# A helical minibinder on the strands of a DUF3127 protein

The surface covered by this binder was a spread of beta strands and their connecting loops, where exposed aromatic rings lay among charged side chains. It belonged to a bacterial DUF3127 domain-containing protein, and the binder was a 63-residue miniprotein with three helices.

Target sequence: MEITGRLIKKLPQQSGTSTKGEWKKQEFIIETQENFPKKICMNVWGAEKVDELAGYGEGENLKISVNIESREFNQRWYTDVRAWKVERLSEGGQEQAKPRTAGQSEITDPFSSDGGEDDLPF

Starting binder: SNSSEFTAAEYFNLGMKIAERKIREGKITFEEASELFSKYLDEDMSPEKFDKYIEEYAKKKAQ

Modelled complex:
């Protein structure tokens, strides 16, 4: 699943060391560009993706490939919006007609299985 | 209580969500959550045990 929007905030990185290795996670806020904009809190896992996220600035328009999953625990539902791929939109959402509809690979996700589902923050 | 009926990703995510909730409840800080979460991973705690562990941690800190 892909979501497009403007990066409006990066939250503090979260990290730690475990016997399984160093883990890292960062949350960030995307605002959709609809007539009624919505704010979505997303996260990335792992040092590589956290470092990549640091290279994006607030105000940039991004296309984010996400895995969305919920789980019940103690009679509460917890939803996670986990980004596994982040791409800068060069047109800011409107640079030109997409003359190469296949040229962007259409973000067809080579695996189509939400590649972030087995993603680990290590 | 180290048995997990989750994938590794589900296990990680639920533990993180539990810790985040404890931050919102004011029971632990962001930095404490990172340390406690690492312990959750190290000991392969069940999510239920982790929830209780954080409550005990917060209780001890309040003393």
């Amino acid at each position: 699943m892909e979501i497009t929007g403007r990066l409006i905030k990066k939250l503090p990185q979260q990290s730690g060391t475990s016997t399984k290795g160093e883990w890292k996670k960062q949350e960030f806020i995307i605002e959709t560009q609809e007539n009624f904009p919505k704010k979505i809190c997303m996260n990335v896992w792992g040092a590589e993706k956290v470092d990549e996220l640091a290279g994006y600035g607030e105000g940039e328009n991004l296309k984010i490939s996400v895995n969305i999953e919920s789980r019940e625990f103690n009679q509460r539902w917890y939803t996670d919006v986990r980004a596994w791929k982040v791409e800068r939109l060069s047109e800011g959402g409107q640079e030109q007609a997409k003359p190469r509809t296949a040229g962007q690979s259409e973000i067809t996700d080579p695996f189509s299985s939400d590649g972030g589902e087995d993603d680990l923050p290590f | 209580s180290n048995s997990s009926e989750f994938t590794a990703a589900e296990y990680f995510n639920l533990g993180m969500k539990i810790a985040e909730r404890k931050i919102r409840e004011g029971k632990i800080t962001f930095e404490e959550a990172s340390e406690l979460f690492s312990k959750y991973l190290d000991e392969d705690m069940s999510p239920e045990k982790f929830d209780k562990y954080i409550e005990e941690y917060a209780k001890k800190k309040a003393q």

Helix 1 ran across the strands, past the target's Trp45, Tyr78 and Asp80. Helix 2 lay along target Trp23 and the neighboring loop, while helix 3 met target Phe73.

Each candidate carried one or more substitutions in the working design, meaning the best binder so far. All structures were modelled, and computation alone decided whether a change strengthened binding, weakened it or left it as it was.

## The target's Trp23 edge and exposed arginines

The first candidate was S38D, in helix 2, where Ser38 formed hydrogen bonds to the target's Trp23 and the backbone of its Thr17. The predicted effect was negative. The binder could not be placed reliably, so the new contacts were unknown, but a charged carboxylate may have been harder to accommodate here than a small, neutral hydroxyl.

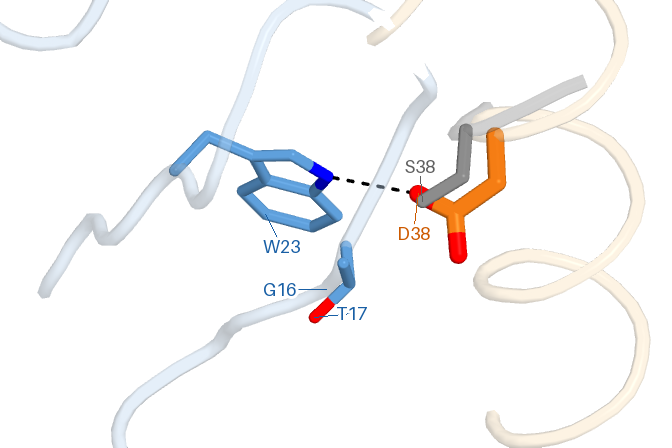
S38D beside target Gly16, Thr17 and Trp23, with the old side chain in gray, the new one in orange and target residues in blue. Throughout, dashed lines are the polar contacts of just the one model drawn; some don't hold up in repeat predictions, and the text doesn't count them.

Next came F6L + R21Y + S34N. Phe6, in the binder's opening loop, rested against target Arg71. Arg21 in helix 1 touched target Tyr78 and the similarly charged Arg76, and Ser34 in helix 2 contacted target Trp23 while hydrogen bonding to the Ser15 backbone.

This candidate came out ahead in the prediction and became the working design. Leu6 still touched Arg71, Tyr21 formed a hydrogen bond to Arg76, and Asn34 kept the serine's contacts while adding packing against Ser15. Relief of the repulsion between two arginines was a plausible contribution, although no substitution could be credited separately.

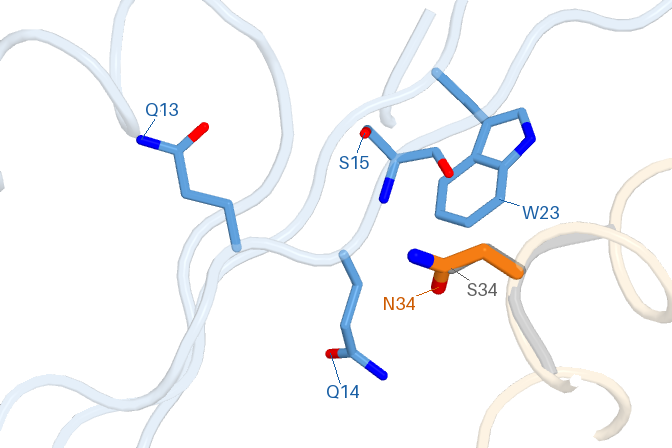
S34N with target Gln13, Gln14, Ser15 and Trp23.

L6E put an acid in place of the loop leucine that lay against target Arg71. It fell far behind in the prediction, and the modelled placement was uncertain. Glutamate beside arginine might suggest a salt bridge, but nearby opposite charges do not guarantee one, and no reliable contacts were available to explain the loss.

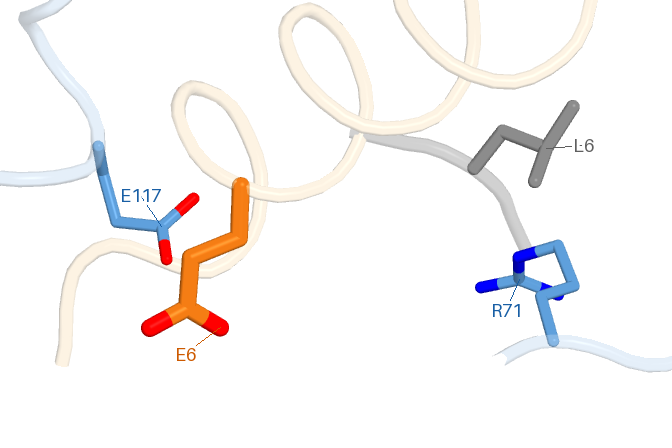
L6E, laid onto the earlier design's pose, with target Arg71 and Glu117.

## Helix 1 across the strands

M16S shortened a methionine in the middle of helix 1 that leaned on target Trp23 and Lys25. The predicted effect was positive, and the substitution was carried forward.

Ser16 sat against target Trp45. Elsewhere, binder Asn13 traded its contact with target Asp80 for a hydrogen bond to Arg82, binder Ile18 reached target Tyr78, and binder Lys17 was no longer close to the like charge of target Lys25. Binder Leu6 let go of target Arg71. The smaller side chain may have allowed the whole helix to settle more comfortably on the strands.

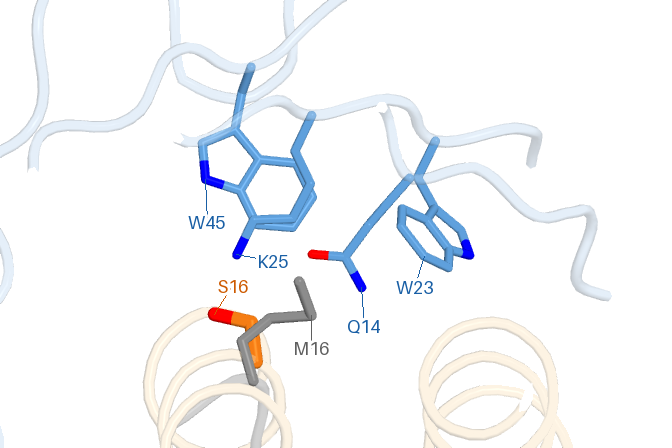
M16S among target Gln14, Trp23, Lys25 and Trp45.

N13R then replaced the helix 1 asparagine that hydrogen bonded to target Arg82. The prediction was essentially level, so Asn13 stayed. Arg13 formed a salt bridge with target Asp118 but also lay against the positive Arg82, and the attraction and repulsion may have roughly cancelled.

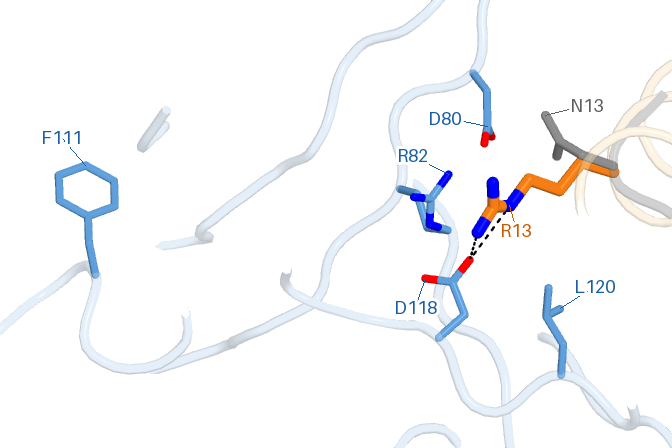
N13R with target Asp80, Arg82 and Asp118.

Farther along the helix, R24M exchanged the arginine that formed a salt bridge with target Glu27 for an uncharged side chain. The predicted effect was strongly negative. Met24 found no lasting partner on the target, suggesting that the positive charge mattered. Arginine may also have eased the repulsion between that target glutamate and the binder's own Glu20.

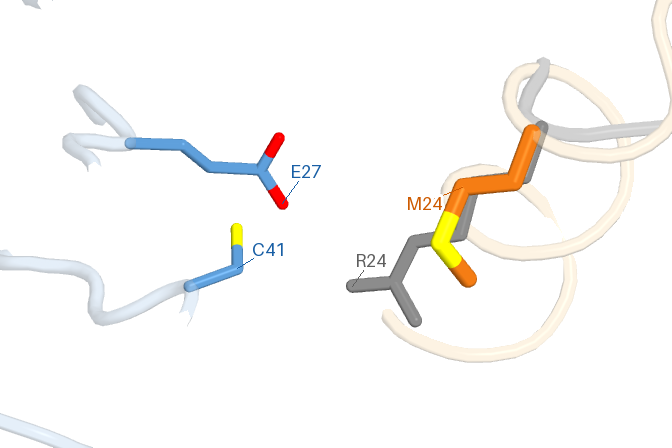
R24M near target Glu27 and Cys41.

F12Q changed a helix 1 ring that nestled against target Trp45, Pro121 and Phe122. This candidate came out behind in the prediction. Gln12 still touched Trp45 and added a hydrogen bond to target Arg82, but the contacts with the target's tail were gone. The new polar bond apparently did not repay the loss of a broad hydrophobic surface.

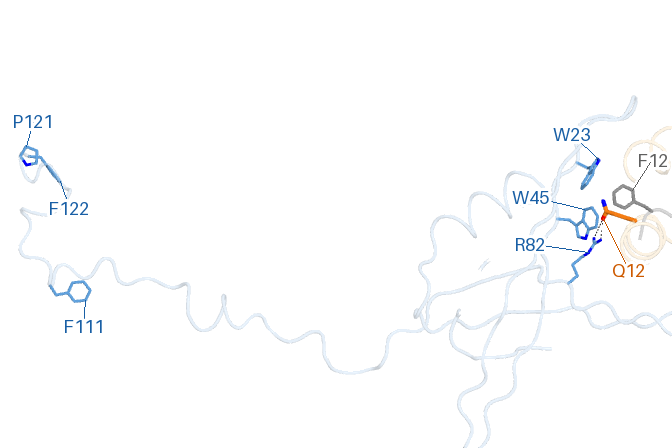
F12Q with target Trp45, Arg82, Pro121 and Phe122.

## Helix 2 along target Gln14 and Trp23

In helix 2, F30R replaced a phenylalanine that covered target Leu11, Pro12 and Gln14. Its predicted effect was negative. Arg30 only grazed Gln14, and the salt bridge from binder Lys17 to target Asp80 also disappeared. A flexible, charged side chain was probably a poor match for the nonpolar leucine and proline.

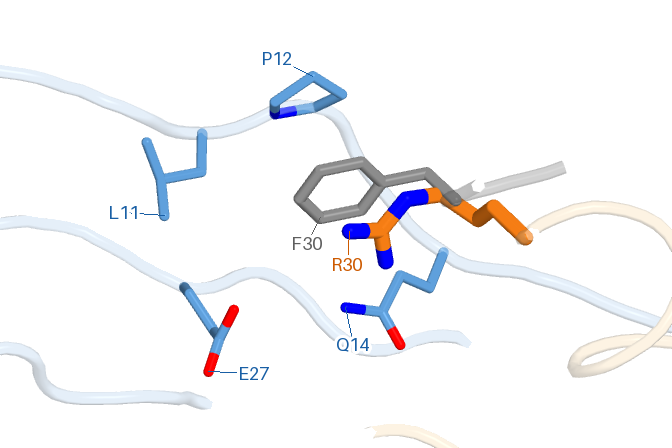
F30R beside target Leu11, Pro12 and Gln14.

F30Y + A33L + N34S altered the same ring along with two helix neighbors. Ala33 lightly brushed target Gln14, while Asn34 hydrogen bonded to that glutamine and also fitted against target Ser15 and Trp23. The combination landed far behind in the prediction, without a dependable binding arrangement. Serine had been accommodated at position 34 in the starting binder, so added bulk at 30 or 33 was a possible cause, but the effects could not be separated.

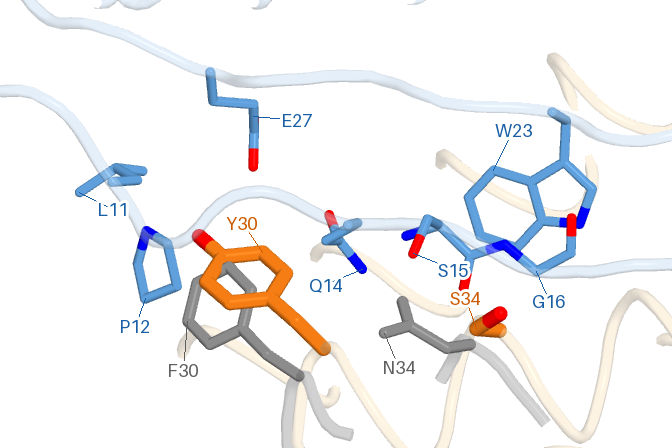
N34S and F30Y, laid onto the earlier design's pose, with target Leu11, Pro12, Gln14, Ser15 and Trp23.

N34I changed only the asparagine, removing the amide that bonded to target Gln14. The prediction put it behind the working design. Ile34 made just a glancing contact with target Ser15, and binder Ser38 lost its hydrogen bond to target Trp23. A branched hydrocarbon likely fitted poorly along a strand that offered polar partners to both serine and asparagine.

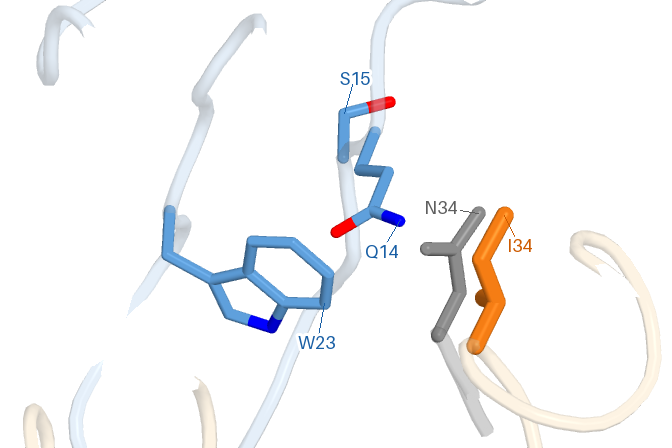
N34I with target Gln14, Ser15 and Trp23.

One helical turn away, S38Y substituted tyrosine for the serine that hydrogen bonded to target Trp23. Here the predicted effect was large and negative. Tyr38 bonded to the target's Ser15 backbone and lay against Gly16, but the salt bridges from binder Glu20 to target Lys25 and from binder Arg24 to target Glu27 were lost. The ring may have shifted the binder enough to disturb helix 1.

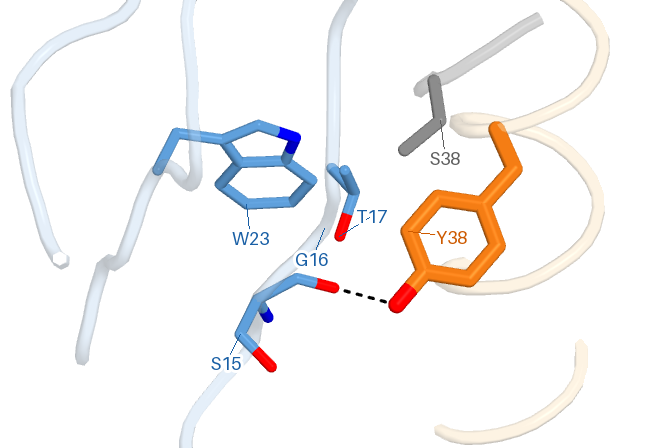
S38Y with target Ser15, Gly16, Thr17 and Trp23.

S38Y + L41Y + D44Q combined that tyrosine with changes farther along the chain. Leu41 in helix 2 touched target Ser18 and Phe122 and bonded through its backbone to target Lys20, which also formed a salt bridge with Asp44 in the binder's next loop.

This candidate, too, came out far behind in the prediction. Tyr41 met target Ser18 and Trp23, but neither Tyr38 nor Gln44 held a consistent contact, and binder Asn34 lost its hydrogen bond to target Gln14. Together with the aspartate result, both tyrosine candidates suggested that position 38 suited something small and neutral.

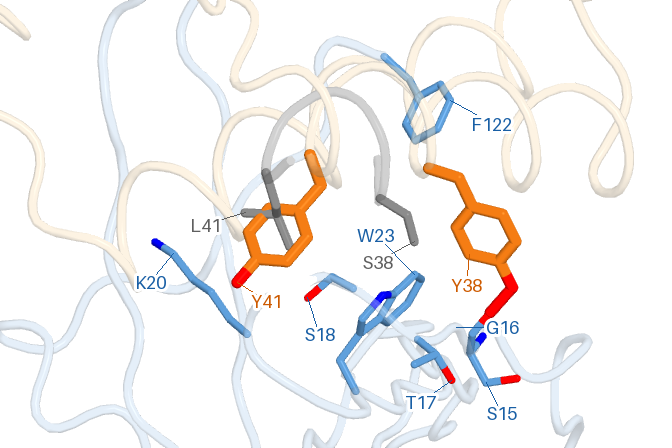
L41Y and S38Y near target Ser18, Lys20, Trp23 and Phe122.

## Helices 1 and 3, from the target's tail to Phe73

A9N gave a polar side chain to an early helix 1 position, where alanine had only skimmed target Phe111 and Leu120. It came out ahead in the prediction and joined the working design. Asn9 had no persistent contact with the target, so the contacts did not explain the gain.

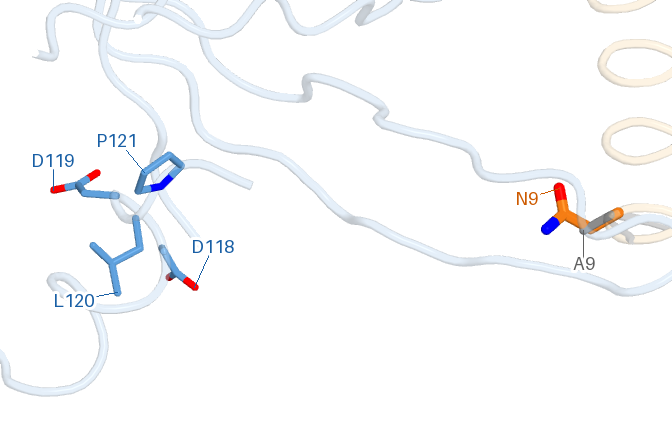
A9N with target Asp118, Asp119, Leu120 and Pro121.

E20Y replaced a helix 1 glutamate in mixed surroundings: it formed a salt bridge with target Lys25 but also lay against the like-charged Glu27. The predicted effect was sharply negative, and the complex could not be modelled with confidence. The attraction to lysine may have been worth more than the repulsion cost, or the ring may have been too bulky.

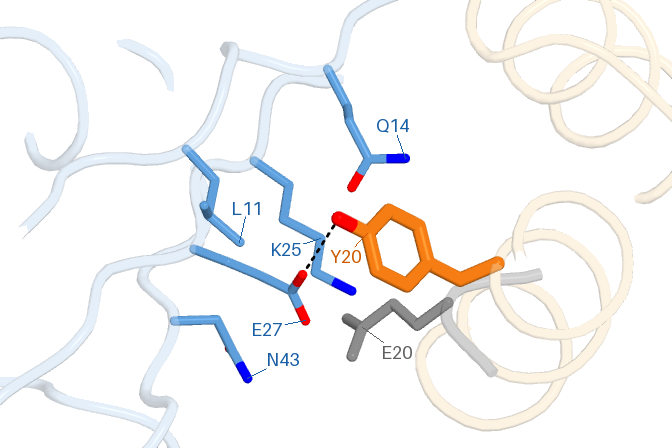
E20Y near target Gln14, Lys25, Glu27 and Asn43.

In helix 3, P47Q changed the proline that rested on target Phe73. The candidate finished far behind in the prediction, with no trustworthy placement. Proline can offer a compact nonpolar surface to an aromatic ring and can also fix the backbone at the start of a helix, so glutamine may have given up either benefit.

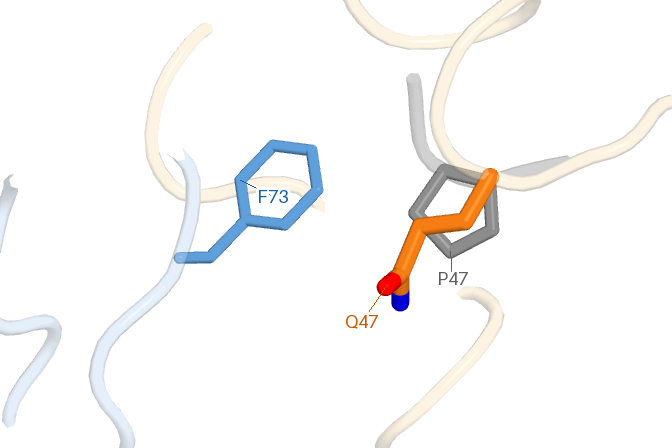
P47Q, laid onto the earlier design's pose, beside target Phe73.

E48L altered the adjacent glutamate, which also touched target Phe73. Its predicted effect was about neutral, and Glu48 was retained. Leu48 lay against the same ring, suggesting that this contact depended more on the side chain's carbon atoms than on its charge.

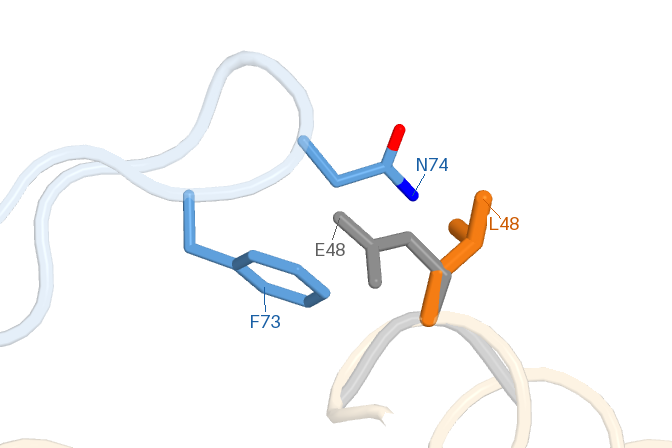
E48L with target Phe73 and Asn74.

## Salt bridges on helix 1 and packing on helix 2

E10W + F30V + F37M spanned two helices. Glu10 in helix 1 formed a salt bridge with target Arg71. In helix 2, Phe30 covered target Leu11, Pro12 and Gln14, and Phe37 touched target Trp23 and Trp45.

The combined predicted effect was strongly negative. Trp10 spread over target Glu69, Ser70, Arg71, Tyr78 and Asp80, with a hydrogen bond to Glu69. However, Val30 retained only Gln14, Met37 retained only Trp23, and the salt bridges from binder Glu10 and Glu20 were gone. The broad new contact apparently could not offset these losses, although no single substitution could be blamed.

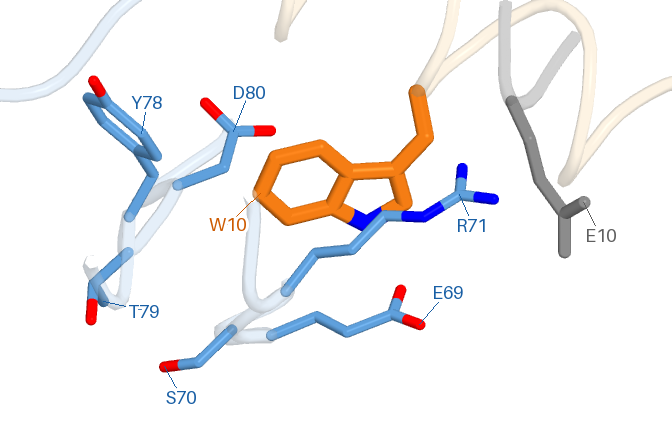
E10W among target Glu69, Ser70, Arg71, Tyr78 and Asp80.

E20K + F30M + D42Q reversed the charge facing target Lys25 and Glu27, replaced the ring over target Leu11 and Pro12, and changed a helix 2 aspartate. That residue, Asp42, touched target Ser18 and hydrogen bonded to both the side chain and backbone of Thr19. The prediction placed this candidate far behind and left its position on the target unresolved. Lysine facing lysine was a plausible liability, consistent with E20Y in suggesting a need for the acid, but the other substitutions could also have contributed.

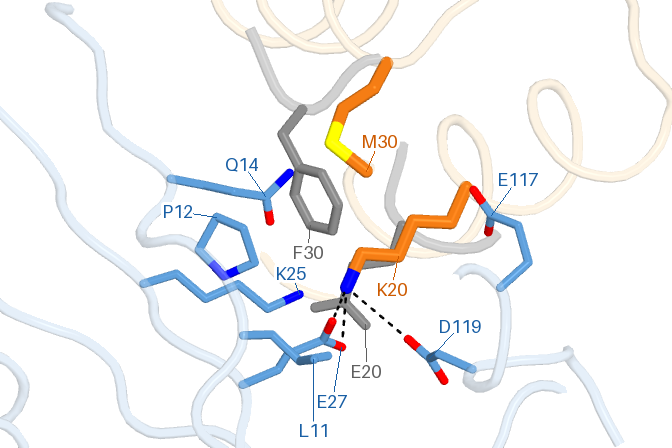
E20K and F30M with target Leu11, Pro12, Gln14, Lys25 and Glu27.

K17A trimmed a helix 1 lysine that stretched along target Tyr78, Thr79 and Asp80, hydrogen bonding to the Thr79 backbone and forming a salt bridge with Asp80. The predicted effect was heavily negative. Ala17 kept only the contact with Tyr78. Lysine probably suited this site because its long carbon chain could pack along the strand while its charged tip reached polar partners.

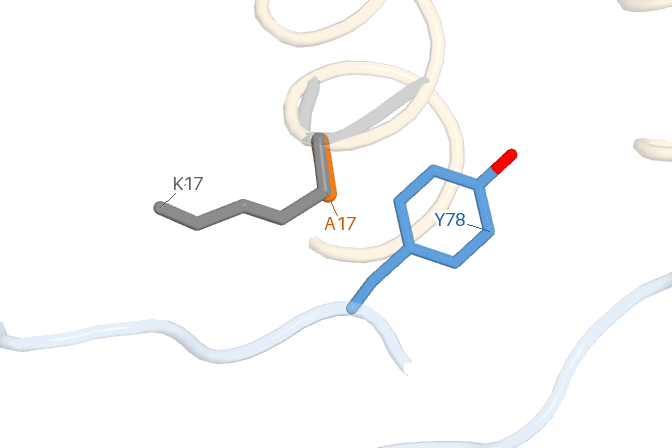
K17A beside target Tyr78, with the old binder laid onto the new pose.

## The whole interface

The best design overall was the one produced by A9N, carrying F6L + A9N + M16S + R21Y + S34N. It came out far ahead of the starting binder in the prediction, and its interface was modelled with confidence.

Final binder: SNSSELTANEYFNLGSKIAEYKIREGKITFEEANELFSKYLDEDMSPEKFDKYIEEYAKKKAQ

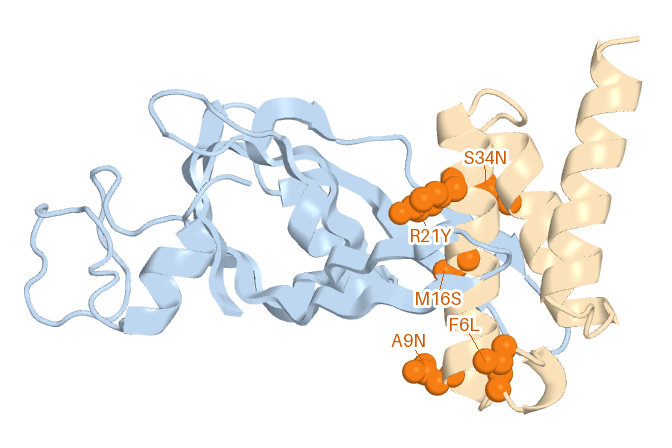
The final complex, with the target in pale blue, the binder in pale orange and side chains that differ from the start as orange spheres.

On helix 1, the predictions favored charges matched to the target's strands: binder Lys17 for target Asp80, Glu20 for target Lys25 and Arg24 for target Glu27. Replacing any one of them alone carried a large predicted cost. Beside target Trp45, they preferred an aromatic Phe12 and a small Ser16. Binder Tyr21 near target Arg76 and Glu10 near target Arg71 also fitted, though these positions were changed only in combinations.

On helix 2, the predictions favored a hydrophobic Phe30 over target Leu11 and Pro12, a polar Asn34 against target Gln14, and a small, neutral Ser38 at target Trp23. Binder Phe37 spanned both target tryptophans, while Asp42 and the loop residue Asp44 held the target's Thr19 and Lys20, but none was tested alone. Helix 3 did best with Pro47 against target Phe73.

Binder positions 13 and 48 each tolerated the one alternative tried, and asparagine was preferred at 9 for no visible reason. The changes to avoid, by these predictions, were removing the central salt bridges, trading the rings at 12 or 30 for polar side chains, putting an acid at 6 or 38, and crowding the target's Trp23 edge with a large side chain at 38, even where it offered new contacts of its own.